The starting design was a nanobody against a response regulator from Burkholderiaceae, with its CDR3 lying along a strand of the target.

Target: MKVLFVDDQRDLADMMADLASGLGHETHCAYDGATALECTSREAFDIVIVDISLPDFNGEELCRLIRKGRSKKAQLIALTGHRDLSKQADLSVFDSRFLKPITVRQLRGILDRS

Starting design: EVQLVESGGGLVQPGGSLRLSCAASGSVFNIIREAWYRQAPGKGRELVAGIDSGGSTFYADSVKGRFTISRDNAKNTLYLQMNSLRPEDTAVYYCAFYMEIGTGRYRASYWGQGTLVTVSS

Here is the predicted structure of the unmutated complex.
């Protein structure tokens, strides 16, 4: 599958991408919301995994914009931190969500269910 | 834009050898890693061998000691030397490059179309 990881924490995004590549998926990383929006407008991704707390976008807002482009049918997965759970964010625009750090088993489950 | 083209696949008897090539064309910059994958009929795609930018290699247990990954940076070409081939090595083989794009805000994978390897008596 064609998978985009969006997280400003480069090491975390790269680690997830490396795991997904080891499972045979086509992996891409974007390290801010603007880049993620640009690439999802150019290409149709199967799965987009988005950190809610991005430096330039609210992840919820980014998800809504992605739904208007070429990746509108992508499975959108939210990654949240413990502090994000205390906020009243509307995560209904996402197909599912996971608490950071995501485990290898969780990531494999996301990629296998596509 | 980067394009990858695999070649060198074919029909070979058990115990034989093949050398696969993956030629990259276009703007090939800041390669993070290069790898060979394979997909047997009715199975998922699996990683076979990889090489990172520092030259460290990695192999699946099923191919260790029989397959050797290498690259020629001057030709932007990735190779897979496959020795002591077995029927279970029958698959479509794909090369993939993982590259940093632009100012480092994006990383992308590029994949070839695949080359068929058939190991049969």
């Amino acid at each position: 599958m064609k998978v985009l990881f969006v997280d400003d924490q480069r090491d975390l995004a790269d680690m997830m991408a490396d795991l997904a590549s080891g499972l045979g998926h086509e992996t891409h990383c974007a390290y801010d919301g603007a880049t993620a929006l640009e690439c999802t407008s150019r290409e149709a991704f199967d799965i987009v995994i988005v950190d809610i707390s991005l430096p330039d976008f609210n992840g919820e807002e980014l998800c809504r914009l992605i739904r208007k482009g070429r990746s509108k049918k992508a499975q959108l997965i939210a990654l949240t931190g413990h502090r994000d759970l205390s906020k009243q964010a509307d995560l209904s625009v996402f197909d599912s969500r996971f608490l950071k750090p995501i485990t290898v088993r969780q990531l494999r489950g996301i990629l296998d269910r596509s | 834009e980067v394009q990858l083209v695999e070649s060198g696949g074919g029909l070979v008897q058990p115990g034989g050898s093949l050398r696969l090539s993956c030629a990259a064309s276009g703007s090939v910059f800041n390669i993070i890693r290069e790898a060979w994958y394979r997909q047997a009929p009715g199975k998922g795609r699996e990683l076979v061998a990889g090489i990172d930018s520092g030259g460290s290699t990695f192999y699946a247990d099923s191919v260790k000691g029989r397959f050797t990954i290498s690259r020629d940076n001057a030709k932007n070409t990735l190779y897979l030397q496959m020795n002591s081939l077995r029927p279970e090595d029958t698959a479509v083989y794909y090369c993939a490059f993982y590259m940093e794009i632009g100012t480092g805000r994006y990383r992308a994978s590029y994949w070839g179309q695949g080359t068929l390897v058939t190991v049969s008596s």

All structures and binding outcomes here were computed, not measured. Residues are numbered sequentially along each chain, not by an antibody scheme.

Binder R105, R107 and S109 formed backbone hydrogen bonds with target Y31, C29 and T27, respectively, and the backbone of binder G104 bonded to target R10. The two arginines also made salt bridges, R105 to target D32 and R107 to target D14. Binder Y106 lay across target H28, C29, A30, T35 and C39. Outside CDR3, binder R33 paired with target D18, while framework Y37 and W111 rested against target S21 and E26, respectively.

## Trial 1

Making R33->K + Y106->L + R107->M sent predicted binding sharply down. Leucine cannot make the tyrosine's hydrogen bond to target H28, and methionine cannot form a salt bridge with target D14. Either loss may have mattered, but the variant could not be placed reliably.

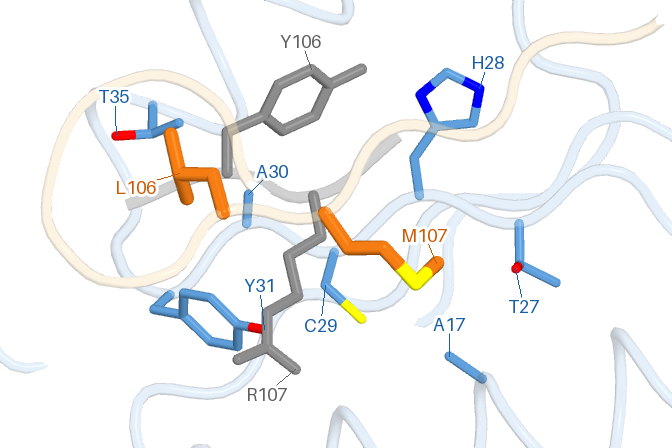
Y106->L and R107->M overlaid on the earlier pose near target H28, C29 and Y31, with old side chains gray, new ones orange and target residues blue. Here and below, any dashes link polar atoms that lie close in one sampled model; the description keeps to bonds found in a majority of the models.

## Trial 2

With R33->K + E34->M + Y98->W, predicted binding weakened. Binder R33 had bonded to target D18 and S21, E34 had no lasting contact, and Y98 had grazed target A17, T27 and C29. Shorter reach at 33 or extra bulk at 98 might have hurt, though the new pose was too uncertain to tell.

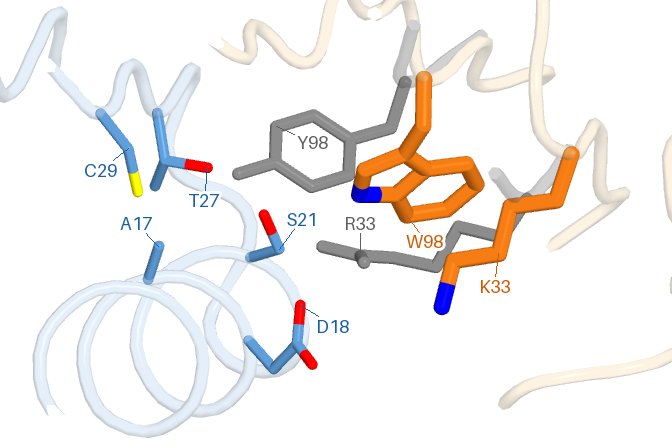
R33->K and Y98->W near target A17, D18, S21 and T27.

## Trial 3

The F29->S + Y106->H + S109->Q variant was a keeper, predicted to bind better, and became the best design so far. Binder H106 kept the hydrogen bond to target H28, with its packing narrowed to H28 and C39. Binder Q109 kept the backbone pairing with target T27 and added a hydrogen bond to target S21, plausibly through its longer reach. Binder position 29 stayed off the interface.

Elsewhere, binder E1 and Y110 came against target E43 and E26, while binder R33 and Y37 let go of target D18 and S21. No single change could be credited.

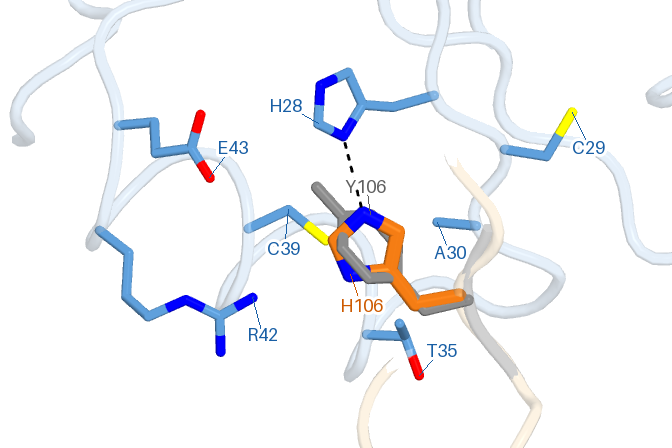
Y106->H near target H28, T35 and C39.

## Trial 4

With T103->G + R105->M + A108->S in place, the binder was predicted to fall far short of the best design so far. Binder R105 had paired with target D32 but also sat near the positive target R10, so methionine removed both an attraction and a possible repulsion. Binder A108 had touched target H28, and T103 had no regular partner. Without a dependable pose, the cause stayed open.

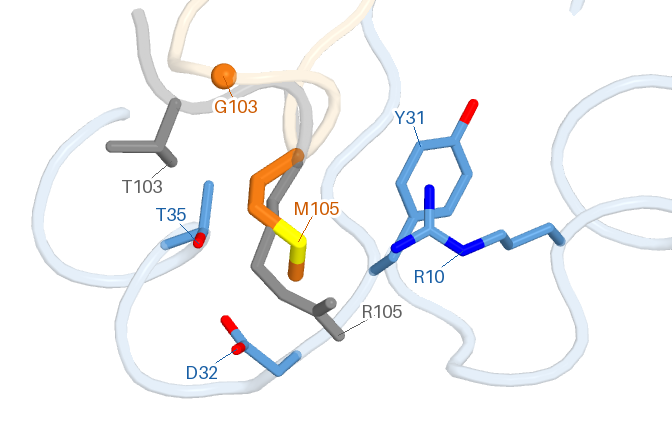
R105->M and T103->G with target R10, Y31, D32 and T35.

## Trial 5

In predicted binding, the R33->K + D52->T + R105->M variant was impaired. Binder M105 retained the backbone bond to target Y31 and the packing against Y31, D32 and T35, but gave up the salt bridge along with the like charge near target R10. Binder positions 33 and 52 had no stable contacts before or after. Binder W111 lost a hydrogen bond to target S21, which may have contributed.

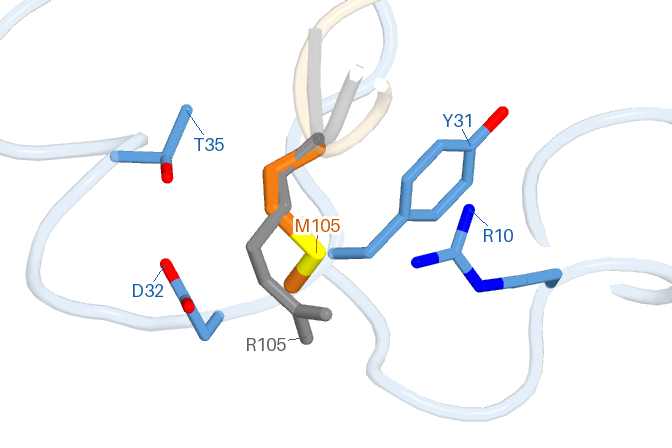
R105->M beside target R10, Y31, D32 and T35.

## Trial 6

When E34->Q + D52->T + R105->M was introduced, the modelled complex was much weaker. Of the three binder residues, only R105 had engaged the target, around Y31 and D32. No trustworthy pose emerged, and the old contacts did not explain the size of the drop.

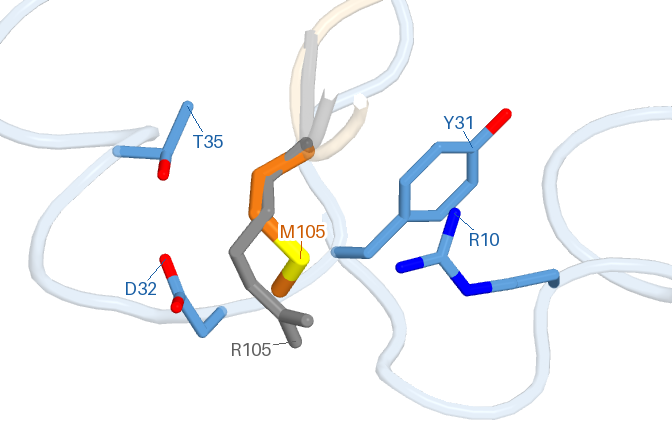
R105->M near target Y31 and D32.

## Trial 7

Making E100->L + R105->M + A108->S drove predicted binding far down. Binder E100 had no persistent contact, while R105 and A108 had met target D32 and H28. As in trial 4, which shared two changes, the variant's placement was too uncertain to show why.

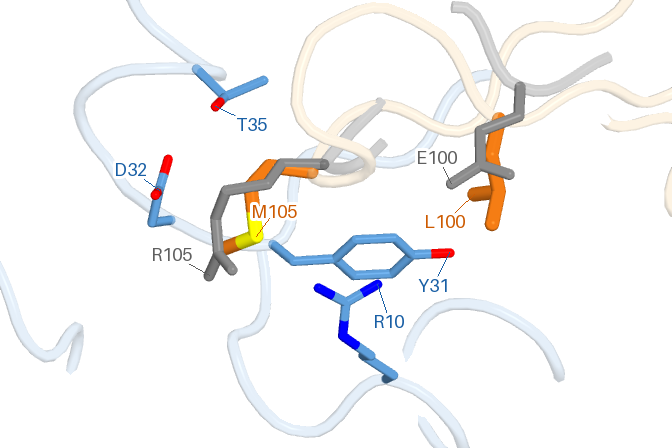
R105->M and E100->L with target R10, Y31 and D32.

## Trial 8

With R33->K + M99->L + A108->S, computed binding weakened greatly. Only A108 had been in regular contact, against target H28. These were chemically mild changes, yet they left no reliable pose, a result the contacts did not account for.

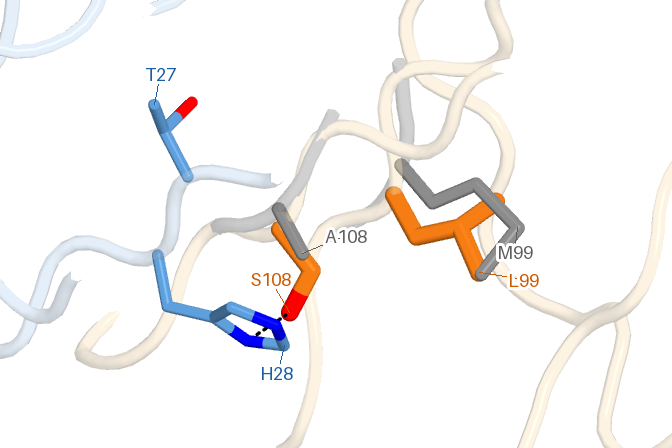
A108->S and M99->L with target T27 and H28.

## Trial 9

The R33->K + E34->Q + R105->M variant was one to keep, with better predicted binding, and was carried forward. Binder M105 again held the backbone bond to target Y31 and lay against Y31, D32 and T35, so the salt bridge to D32 appeared dispensable here. Methionine offers a long packing surface without placing a charge near target R10.

Binder K33 and Q34 made no lasting contacts. Trials 5 and 6 each had D52->T instead of one of them, suggesting that D52->T was harmful or that K33 and Q34 worked as a pair.

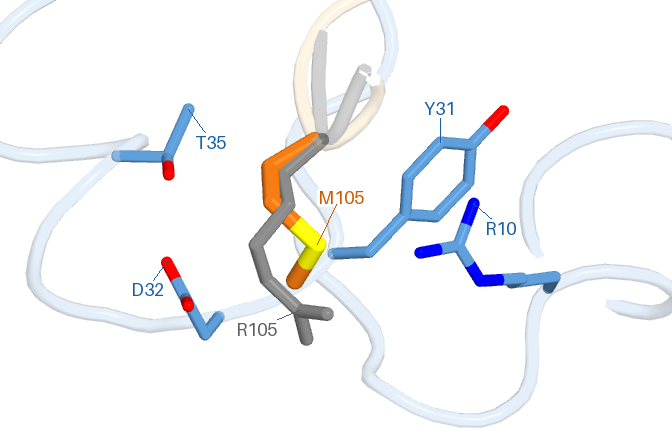
R105->M alongside target R10, Y31 and T35.

## Trial 10

With N30->G + T103->G + A108->S in place, the binder was predicted to outbind the best design so far, and replaced it. Binder S108 rested on target H28 as alanine had, and positions 30 and 103 remained without stable contacts, so the interface offered no clear explanation.

All three changes from trial 4 were now present. That variant differed from this one only at CDR1 positions 30, 33 and 34, hinting that CDR1 influenced how CDR3 was presented.

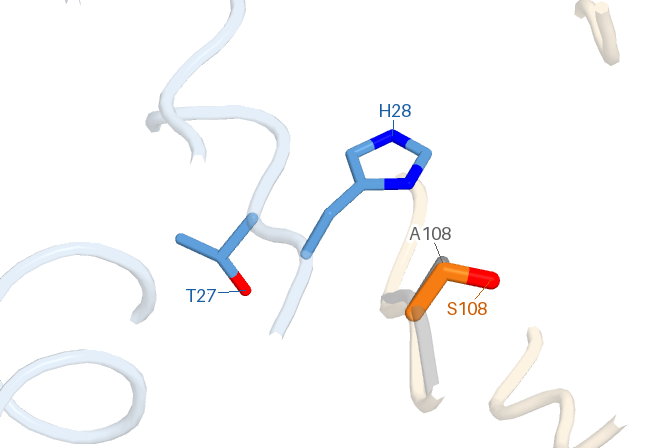
A108->S beside target T27 and H28.

## Trial 11

For the M105->R + H106->Y + Q109->S variant, predicted binding was impaired. These changes restored three starting residues. Binder Y106 regained its broad footprint, but R105 only brushed the target, without the backbone bond to Y31. Binder S109 still bonded to target T27, but lost the backbone-to-backbone pairing and the bond to target S21.

Binder K33 and Y37 picked up bonds around target D18 and S21, while binder S108 and Y110 left target H28 and E26. Looser strand pairing may have outweighed the gains.

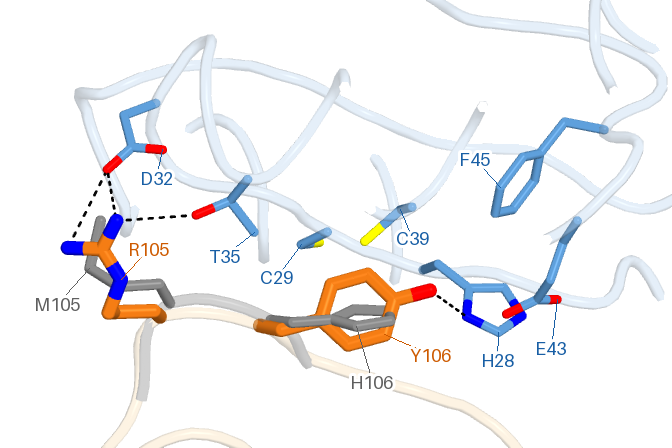
H106->Y and M105->R near target H28, D32, T35 and C39.

## Trial 12

When G104->S + H106->Y + Q109->Y was introduced, the predicted complex was far weaker. Binder S104 kept the backbone bond to target R10, and Y106 packed more widely. Binder Y109 stayed paired with target T27 but traded the hydrogen bond to target S21 for one to D18.

Binder K33 and Y98 gained bonds to target D18 and D14, whereas binder Y110 came off target E26 and H28, and binder E1 no longer packed against target E43. The larger side chains may have shifted the loop unfavorably despite the new contacts.

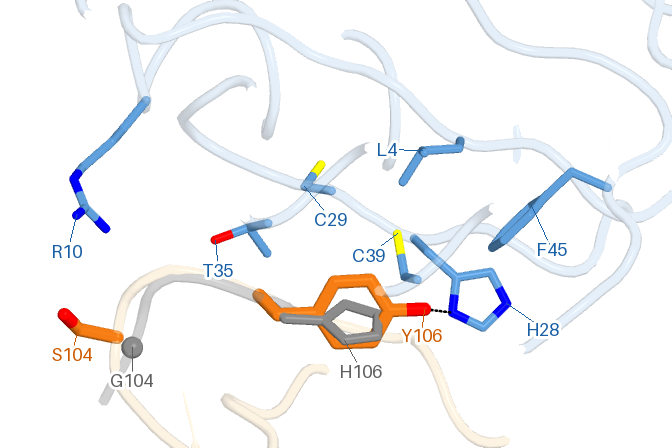
H106->Y and G104->S with target R10, H28, T35 and C39.

## Trial 13

Making F58->N + M105->R + S108->V lowered predicted binding steeply. Binder F58 had no consistent contact. Arginine returned a positive charge to the neighborhood of target R10, and branched valine might have crowded target H28, but no pose was firm enough to check either idea.

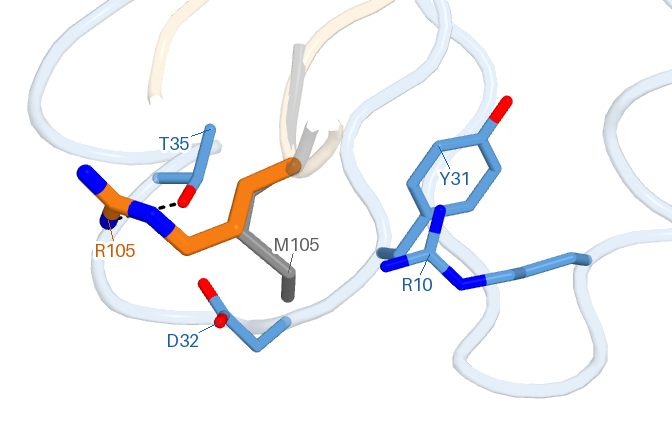
M105->R near target R10, Y31 and D32.

## Trial 14

With R107->A + S108->E + Y110->V, modelled binding weakened severely, and the pose became uncertain. Alanine could not keep the salt bridge to target D14, and valine lacked the ring of the tyrosine that had lain against target E26 and H28. Glutamate at 108 may also have been too large beside target H28, or been repelled by target E26.

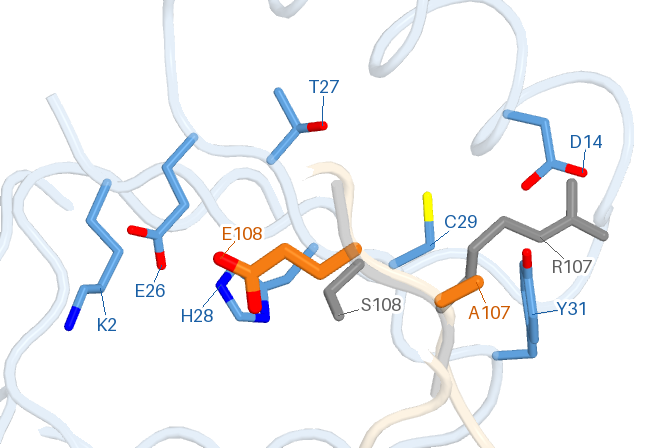
R107->A and S108->E overlaid on the earlier pose near target D14, E26 and H28.

## Trial 15

The M105->V + H106->L + R107->Y variant was one to drop, predicted to bind far worse. It shortened the side chain lying on target Y31 and removed the groups that bonded to target H28 and D14. The parallel with trial 1 suggested those polar contacts mattered, although neither variant settled into a reliable pose.

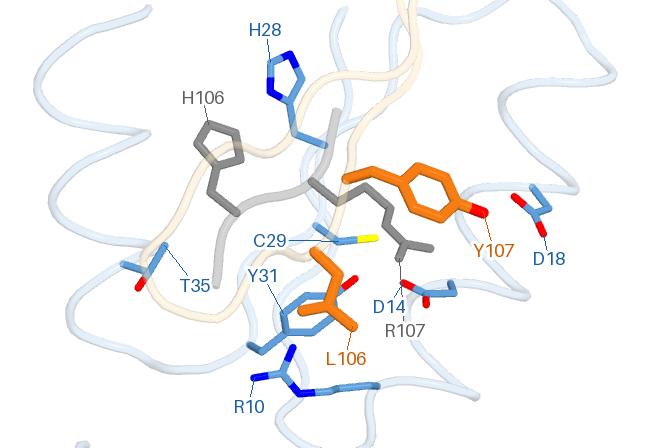
R107->Y and H106->L overlaid on the earlier pose near target D14, H28 and Y31.

## Trial 16

With G104->L + H106->S + S108->D in place, the binder was expected to underperform the best design so far by a wide margin. Leucine may have strained the loop where glycine bonded to target R10. Serine was probably too short to span target H28 and C39, and aspartate added charge beside H28. The new contacts could not be established.

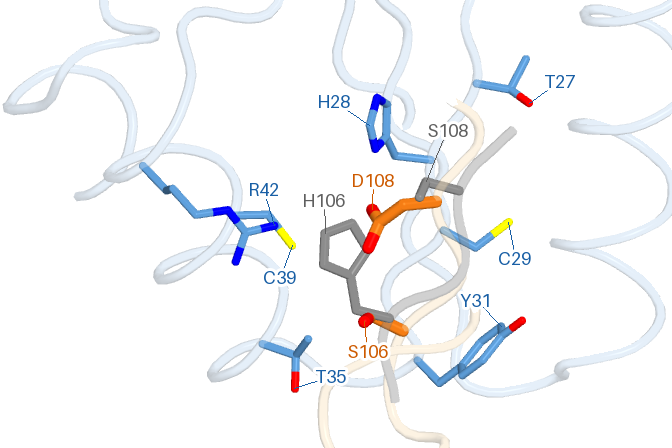
H106->S and S108->D near target T27, H28 and C39.

## The final design and what the target favors

The best design overall came from trial 10: EVQLVESGGGLVQPGGSLRLSCAASGSVSGIIKQAWYRQAPGKGRELVAGIDSGGSTFYADSVKGRFTISRDNAKNTLYLQMNSLRPEDTAVYYCAFYMEIGGGMHRSQYWGQGTLVTVSS

It carried F29->S + N30->G + R33->K + E34->Q + T103->G + R105->M + Y106->H + A108->S + S109->Q. Its predicted binding was far better than the start's, with moderate confidence in the modelled interface.

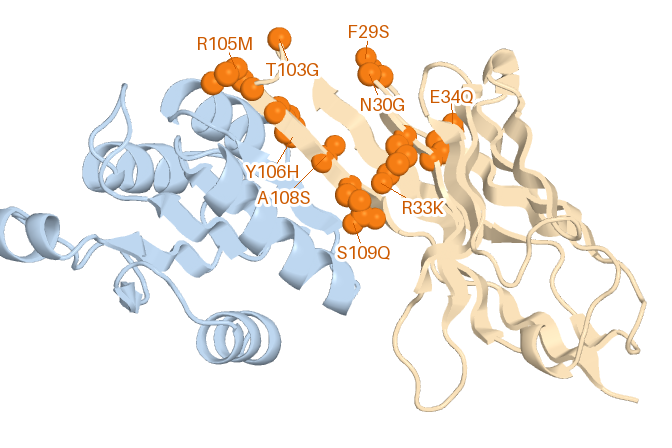
The final complex, with the target pale blue, the binder pale orange and side chains that differ from the start as orange spheres.

The predictions favored a CDR3 paired along the target's strand, with the backbone of binder positions 105, 107 and 109 bonded to target Y31, C29 and T27. The preferred residues were glycine at 104 by target R10, a long neutral methionine at 105 over target Y31, a compact hydrogen-bonding histidine at 106 on target H28, and arginine at 107 for target D14. They also favored a small residue at 108 and glutamine at 109 to reach target S21. At the edge, binder Y110 covered target E26 and H28, binder W111 held target S21, and binder E1 formed a salt bridge with target K2.

The predictions disfavored combinations that removed binder R107, put leucine or serine at 106, returned tyrosine there, enlarged 104, placed branched or acidic residues at 108, or included D52->T. Every trial combined changes, so these preferences remain inferences. Binder M105 and S108 were favored only alongside K33 and Q34, so those CDR1 residues are best kept with them, even without a lasting target contact of their own.